The target is a type II toxin-antitoxin system RelE/ParE family toxin from Sulfurimonas sp.

Target sequence: MQIIFKDSFSARLDEILDYISEDSVKEALSFNSQLYKKIKDIPLMPYKCRKSTHYNNDNIRDLIFKGYTIAYLVGHEHIVILGILKYRQTF

Starting nanobody, numbered sequentially along the chain: QVQLVESGGGLVQAGGSLRLSCAASGSFFVIIGMGWYRQAPGKQREVVATSLIGGRLLYADSVKGRFTISRDNDKNTVDLQMNNLKPEDTADYYCRAEVFSYGGELGDYWGQGTQVTVSS

A model of the two together, with the target as the first chain:
């Protein structure tokens, strides 16, 4: 099963990494590497993560990582990484 | 499988400049991070500069303002322009690439290294 990254995810992740790097570039790169290791494992159990709180679709799931929410879509032949948000309480 | 080939190292006097180049070749879907690390004798390997998947550039504080990283996604290269070099920049410089394959596997690849020596 192929993993596809939406541009919206990549751009937002880069902003997060830039923010972390203000304190430590090493920590930003460690965060990045660890996040991709978690994403790599999504196809093993695609529905393991909870249903997304931002979408009315059972095929969209939320991966929680270090206080961030990564929304992804479980497709037939693909996992699509839709975006990343810092954890927030209800708007 | 991905191969990284570095070039551009050498001996230079303090205040001088060098340009390092790294080319990635092989089979991959996307390079999610590509950049430069260095290791001086007796020290741990440290990040110098890296290009992130969305195009942002990160620099170690010790090189900010002196080094410029640039990435060519069409050629799968990352170059490091090193200006105003100092003796403390002396190290083996390594290219690193983090790569997702079409099968969804994550690879972490390193080049063989290129020596940079900065004399006083």
């Amino acid at each position: 099963m192929q993993i596809i990254f939406k541009d919206s995810f990549s751009a937002r992740l880069d902003e997060i990494l830039d923010y972390i790097s203000e304190d430590s570039v090493k920590e930003a790169l460690s965060f990045n590497s660890q996040l991709y290791k978690k994403i790599k494992d999504i196809p093993l159990m695609p529905y393991k993560c909870r249903k997304s709180t931002h979408y009315n679709n059972d095929n969209i799931r939320d991966l929680i990582f270090k206080g961030y929410t990564i929304a992804y879509l479980v497709g037939h032949e693909h996992i699509v990484i839709l975006g990343i948000l810092k954890y927030r309480q209800t708007f | 499988q991905v191969q990284l080939v570095e070039s551009g190292g050498g001996l230079v006097q303090a205040g001088g400049s060098l340009r390092l180049s790294c080319a990635a070749s092989g089979s991959f879907f996307v390079i999610i991070g590509m950049g430069w690390y260095r290791q001086a004798p007796g020290k741990q390997r440290e990040v110098v500069a890296t290009s992130l998947i969305g195009g942002r550039l990160l620099y170690a504080d010790s090189v900010k303002g002196r080094f410029t990283i640039s990435r060519d996604n069409d050629k799968n290269t990352v170059d490091l322009q090193m200006n105003n070099l100092k003796p403390e920049d002396t190290a083996d410089y390594y290219c690193r690439a983090e790569v997702f394959s079409y099968g969804g596997e994550l690879g972490d690849y390193w080049g063989q290294g290129t020596q940079v020596t900065v004399s006083s």

All structures and binding outcomes here are computed predictions, with no measured affinities behind them.

## Trial 1: Position 55

Gly55→Ala makes the nanobody much less likely to bind, by the model. In the parent, which for now is the starting design, this CDR2 glycine hydrogen-bonds through its backbone to target Asp14. The variant cannot be placed reliably on the target. Glycine allows backbone angles that other residues resist, so even a methyl group may upset the loop.

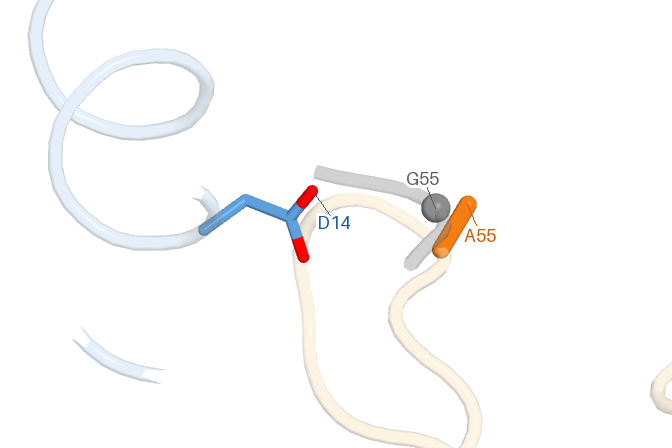
Gly55→Ala beside target Asp14, with the old side chain in gray, the new one in orange and target residues in blue. These views use one predicted model apiece and draw its polar contacts as dashes; only those that persist from model to model count as bonds in the text.

## Trial 2: Position 54

With Gly54→Gln, predicted affinity is far lower. This neighbouring glycine also makes a backbone hydrogen bond to target Asp14, and the variant again has no dependable binding pose. The loop seems to lie close against the target helix, where glutamine could be too bulky or force a different turn.

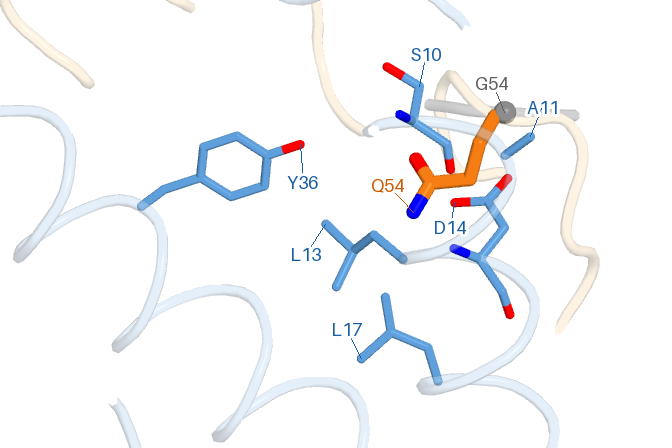
Gly54→Gln overlaid on the parent's pose, near target Ser10, Asp14 and Leu17.

## Trial 3: Position 98

Glu98→Ser lowers predicted affinity. The parent's CDR3 glutamate hydrogen-bonds to target Ser33. Serine is polar too, but may be too short to span that gap, although the variant's uncertain placement leaves this unconfirmed.

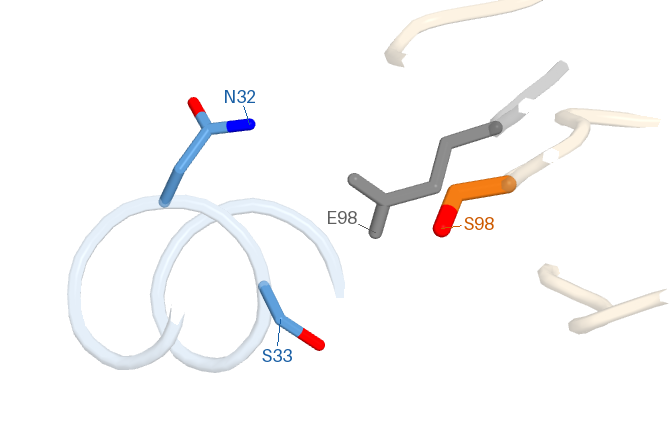
Glu98→Ser with target Asn32 and Ser33.

## Trial 4: Positions 52, 100 and 104

Leu52→Tyr/Phe100→Tyr/Gly104→Thr is far less likely to bind, by the model. In the parent, Leu52 of CDR2 rests against target Asp14 and Leu17. In CDR3, Phe100 sits against target Phe5, Tyr36 and Lys40, while Gly104 only grazes Lys40. Each substitution adds bulk and a hydroxyl, which might crowd these surfaces, but no clear pose emerges and none can be singled out.

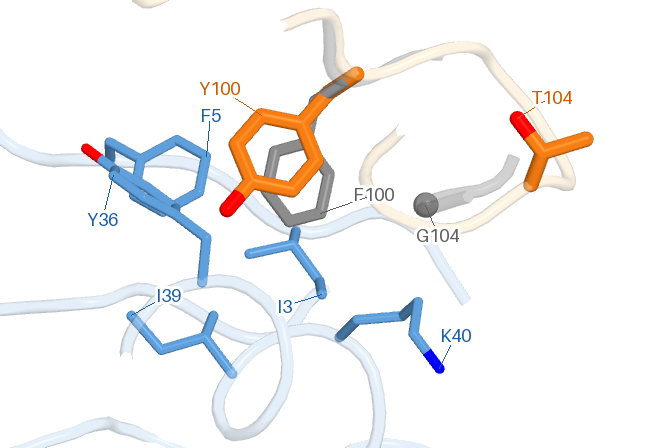
Phe100→Tyr and Gly104→Thr overlaid on the parent's pose, near target Phe5, Tyr36 and Lys40.

## Trial 5: Position 29

Predicted affinity falls with Phe29→Leu. This CDR1 phenylalanine only brushes Gln2 and Ile3 on the target's N-terminal strand, and the variant's pose is unresolved. Such light contact hardly explains the loss; perhaps an aromatic ring helps shape the loop.

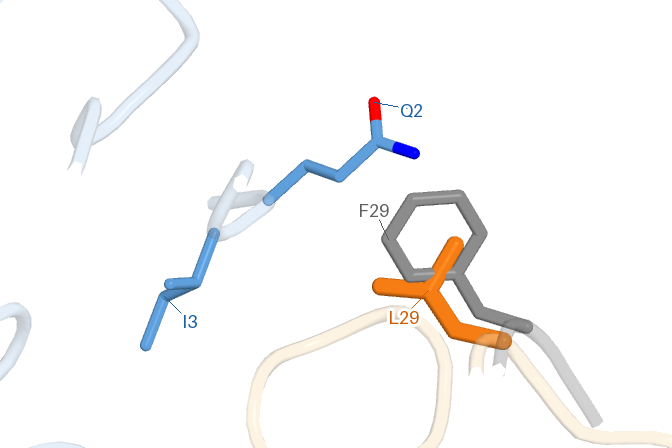
Phe29→Leu beside target Gln2 and Ile3.

## Trial 6: Positions 56, 100 and 102

Arg56→Tyr/Phe100→Ala/Tyr102→Phe gives a much lower predicted affinity. The parent's Arg56, in CDR2, lies along target Asp14, Glu15 and Asp18, with a backbone hydrogen bond to Asp14 and a salt bridge to Asp18. Tyr102 in CDR3 scarcely reaches target Gln2. The variant, which has no reliable pose, gives up both the arginine's charge and the ring of Phe100, so their effects cannot be separated.

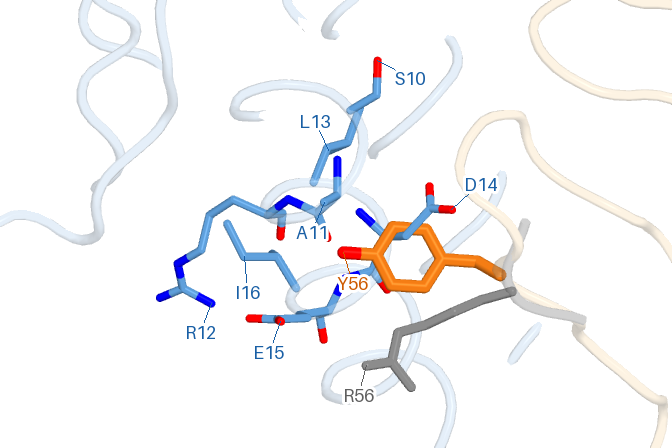
Arg56→Tyr overlaid on the parent's pose, near target Asp14 and Glu15.

## Trial 7: Position 56

Arg56→Val leaves the design less likely to bind, by the model. Valine cannot form the salt bridge to target Asp18, and its short side chain, branched next to the backbone, may cover little of the helix in exchange. With the complex poorly defined, charge and shape are hard to tell apart here.

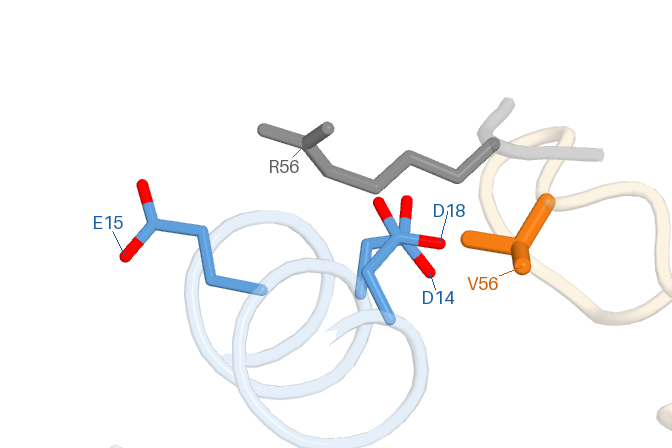
Arg56→Val with target Asp14, Glu15 and Asp18.

## Trial 8: Positions 96, 98 and 102

For the CDR3 combination Arg96→Met/Glu98→Ala/Tyr102→Arg, predicted affinity is far lower. Arg96 and Tyr102 are marginal contacts in the parent, near target Ser33 and Gln2 respectively. Alanine cannot make the Glu98 hydrogen bond to Ser33, which fits trial 3, but the loop's charges are also rearranged and no trustworthy pose shows what matters most.

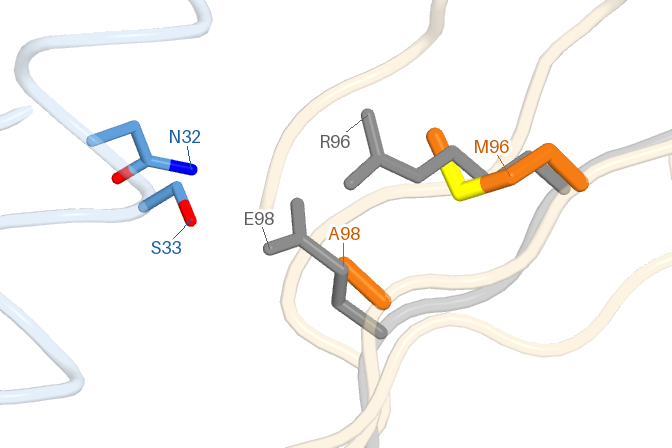
Glu98→Ala and Arg96→Met near target Asn32 and Ser33.

## Trial 9: Position 56

Arg56→Leu makes the design much more likely to bind, by the model, and it becomes the parent. Leucine keeps the backbone hydrogen bond to target Asp14 and still lies against Asp14 and Asp18. It gives up the salt bridge and the Glu15 contact, but reaches hydrophobic Leu17.

Other contacts shift too. Binder Leu52 trades target Asp14 for Leu29, Leu58 gains target Val25, and Phe100 gains target Ile3, while binder Val30 and Ile53 loosen from target Phe5 and Ser10 respectively. An exposed salt bridge often contributes little because water competes for both charges, so covering Leu17 is plausibly worth more. The valine result suggests that this takes leucine's reach and shape as well as its hydrophobicity.

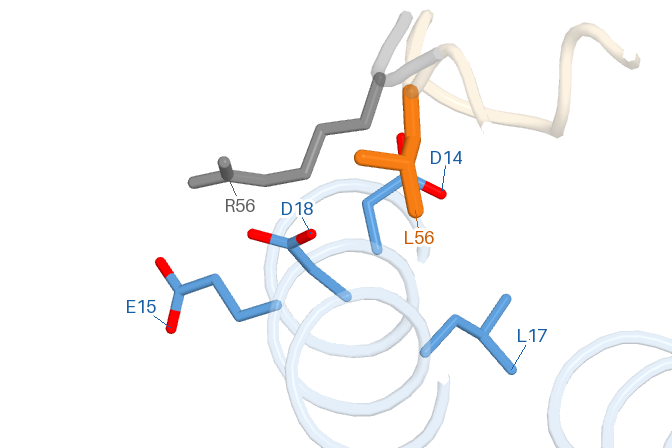
Arg56→Leu with target Asp14, Glu15, Leu17 and Asp18.

## Trial 10: Position 103

Predicted affinity is essentially unchanged by Gly103→Leu. The CDR3 glycine only skims target Met1, and leucine finds no lasting partner, although binder Ile53 regains target Ser10. A hydrophobic side chain presumably adds little without a surface to cover. The parent keeps Gly103.

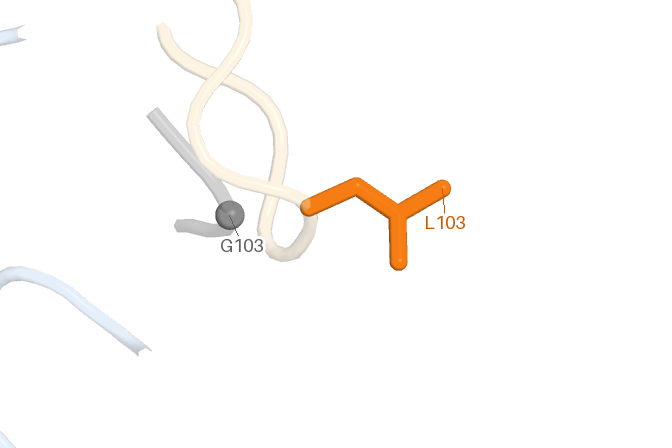
Gly103→Leu, with no target residue close enough to be drawn.

## Trial 11: Position 55

Gly55→Asp sharply lowers predicted affinity. The backbone hydrogen bond to target Asp14 gives way to a faint contact. Repulsion between the aspartates may contribute, but uncharged alanine was also costly, so the likelier common cause is that the turn needs glycine.

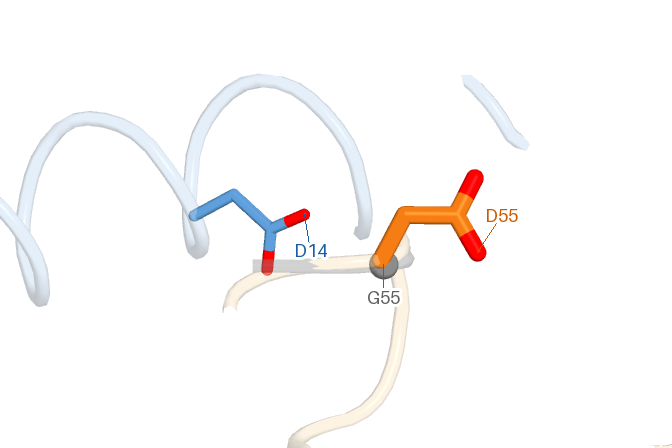
Gly55→Asp beside target Asp14.

## Trial 12: Positions 53, 54 and 103

By the model, Ile53→Leu/Gly54→Val/Gly103→Asn is much less likely to bind. All three positions touch the target only lightly in this parent: Ile53 and Gly54 near Ser10 and Asp14, and Gly103 near Met1. The variant has no settled pose. Valine in the CDR2 turn is a reasonable suspect given trial 2, though it is not tested alone.

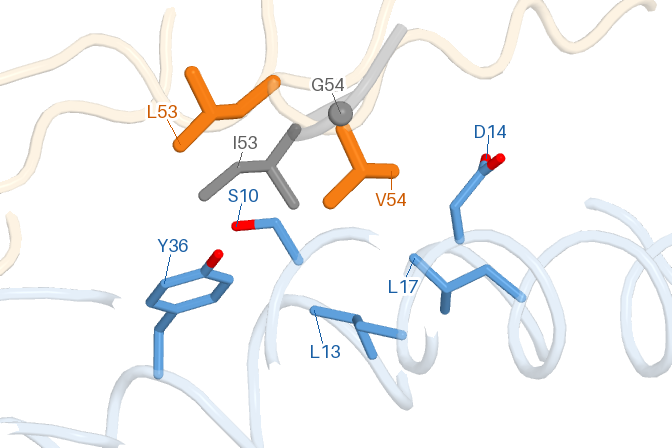
Gly54→Val and Ile53→Leu near target Ser10, Asp14 and Tyr36.

## Trial 13: Positions 50, 52 and 56

Thr50→Lys/Leu52→Phe/Leu56→Ile brings a large drop in predicted affinity. In the parent, these CDR2 residues together cover target Leu17 and Leu29. The variant puts a charge, a larger ring and a valine-like branch at that hydrophobic patch. Any could spoil the fit, and the pose is too uncertain to say which.

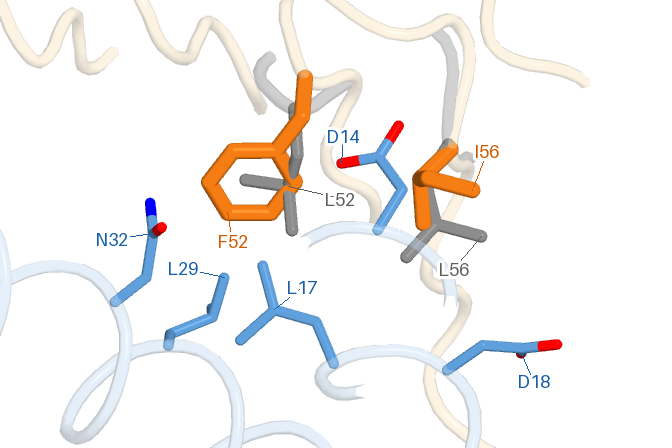
Leu56→Ile and Leu52→Phe overlaid on the parent's pose, near target Leu17 and Leu29.

## Trial 14: Position 106

With Leu106→Val, the design is less likely to bind, by the model. Like leucine, this CDR3 valine lies against target Tyr36 and Lys37, and it adds Lys40. Binder Glu98 gains packing with target Ser33, while Tyr102 loses target Gln2. These contacts do not readily explain the decline; the shorter side chain may simply fill the space less well.

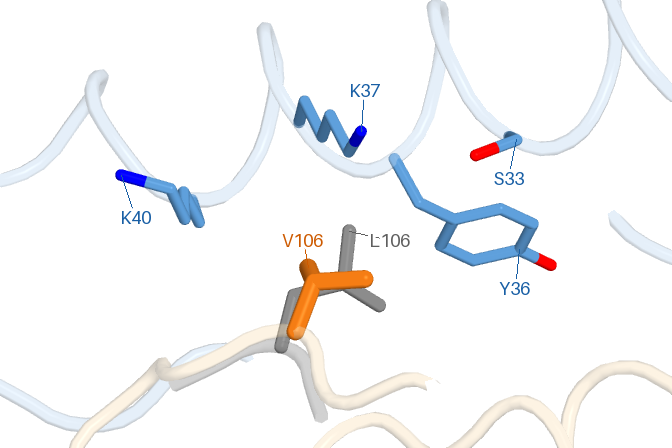
Leu106→Val with target Tyr36, Lys37 and Lys40.

## Trial 15: Position 29

Phe29→Tyr raises predicted affinity, and the substitution is carried forward alongside Leu56. Phenylalanine has no persistent target contact in the parent, whereas tyrosine settles against target Ile4 and Phe5 and hydrogen-bonds to the Phe5 backbone. Binder Val30 and Ile53 recover their contacts with target Phe5 and Ser10, and Tyr102 leaves target Gln2. The edge of a strand offers unpaired backbone groups, so tyrosine probably suits it by combining a ring with a hydroxyl. Leucine, tried earlier, has neither.

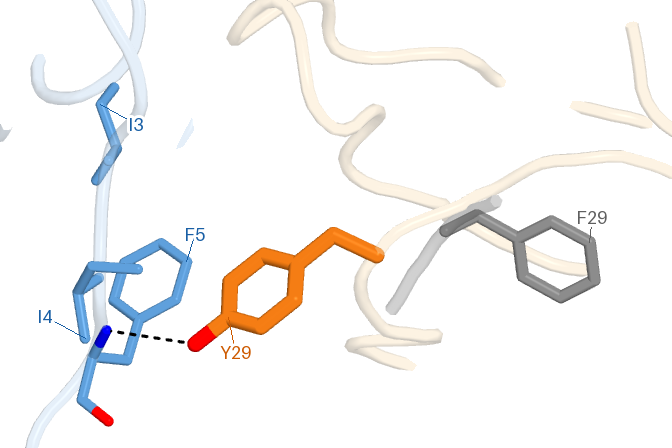
Phe29→Tyr with target Ile3, Ile4 and Phe5.

## Trial 16: Position 100

Predicted affinity is much lower with Phe100→Leu. The parent's ring spans target Ile3 and Phe5 on the strand and Tyr36 and Lys40 on a helix, but leucine holds only Phe5. Binder Tyr29 moves its hydrogen bond to the target Ile3 backbone, and Val30 and Ile53 let go of target Phe5 and Ser10. In this parent, the smaller side chain apparently leaves the space between strand and helix underfilled.

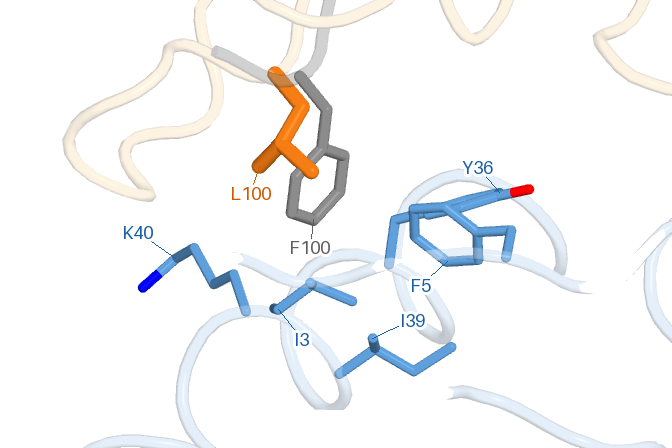
Phe100→Leu among target Ile3, Phe5, Tyr36 and Lys40.

## Trial 17: Position 59

Tyr59→Ala leaves predicted affinity about the same. Either residue makes only glancing contact with target Val25, suggesting that this CDR2 ring contributes little to the interface. The parent retains Tyr59.

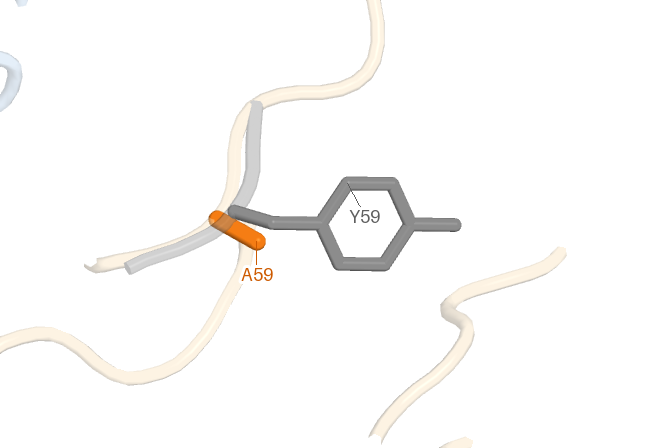
Tyr59→Ala, with no target residue near enough to be shown.

## Trial 18: Positions 28, 53 and 100

Phe28→Ile/Ile53→Phe/Phe100→Leu is more likely to bind, by the model, and all three substitutions are kept. Position 28 in CDR1 has no stable target contact before or after. Ile53 touches target Phe5 and Ser10, whereas Phe53 rests on Phe5 alone, and Leu100 again keeps only Phe5. Binder Tyr29 moves from target Phe5 to Gln2 and hydrogen-bonds to the Ile3 backbone, while Val30 also leaves Phe5.

Leu100 alone was very costly in this same parent, so one or both companions must offset it. Phe53 might restore aromatic packing around target Phe5, or Ile28 might reshape CDR1, but neither is isolated and the contacts do not settle it.

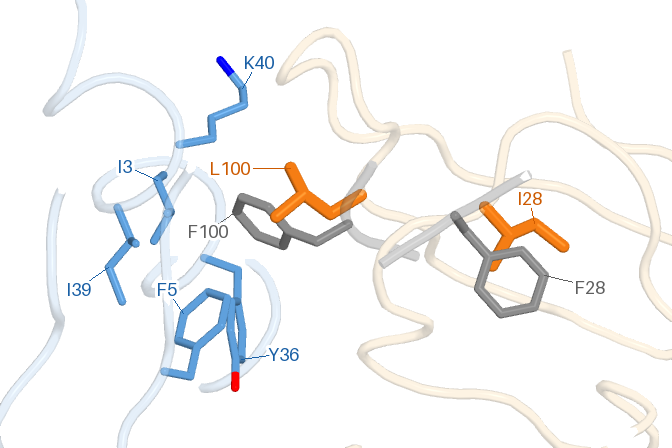
Phe100→Leu and Phe28→Ile, shown with target Ile3, Phe5, Tyr36 and Lys40.

## The final design and what the target favors

The best design overall carries Phe28→Ile/Phe29→Tyr/Ile53→Phe/Arg56→Leu/Phe100→Leu. Its interface is confidently modelled, and its predicted affinity is far higher than that of the starting nanobody.

Final sequence: QVQLVESGGGLVQAGGSLRLSCAASGSIYVIIGMGWYRQAPGKQREVVATSLFGGLLLYADSVKGRFTISRDNDKNTVDLQMNNLKPEDTADYYCRAEVLSYGGELGDYWGQGTQVTVSS

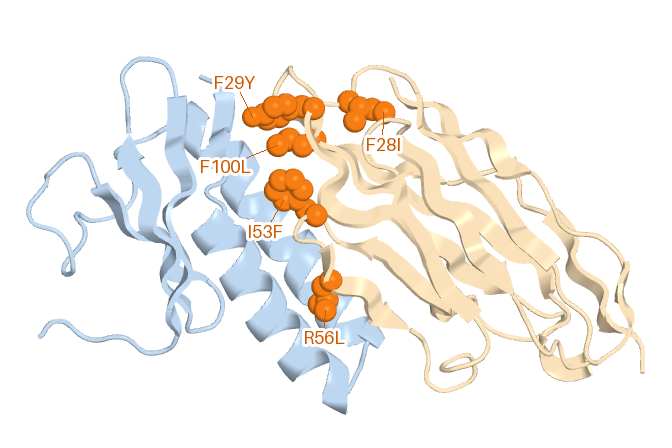
The final complex, with the target pale blue, the binder pale orange and side chains that differ from the start as orange spheres.

Along the target's helices, the predictions favor well-fitted, uncharged side chains. Binder Leu56 covers target Leu17 between Asp14 and Asp18, and is preferred to arginine or valine. Framework Val47, together with Thr50, Leu52 and Leu58, covers the surface formed by target Ser21, Val25 and Leu29. Binder Ile32 and Leu106 meet target Tyr36, with leucine preferred to valine at 106. The polar anchors are the backbone of binder residues 55 and 56 at target Asp14, and the long side chain of Glu98 at target Ser33.

At the target's strand, the predictions favor tyrosine at binder position 29 for a hydrogen bond to the backbone, and an aromatic residue against target Phe5, supplied by Phe100 or, in the final combination, Phe53. Positions 59 and 103 appear tolerant, without any predicted gain. The changes to avoid are replacing Gly54 or Gly55, shortening Glu98, adding bulk and charge together over target Leu17 and Leu29, and shrinking Phe100 without compensating substitutions.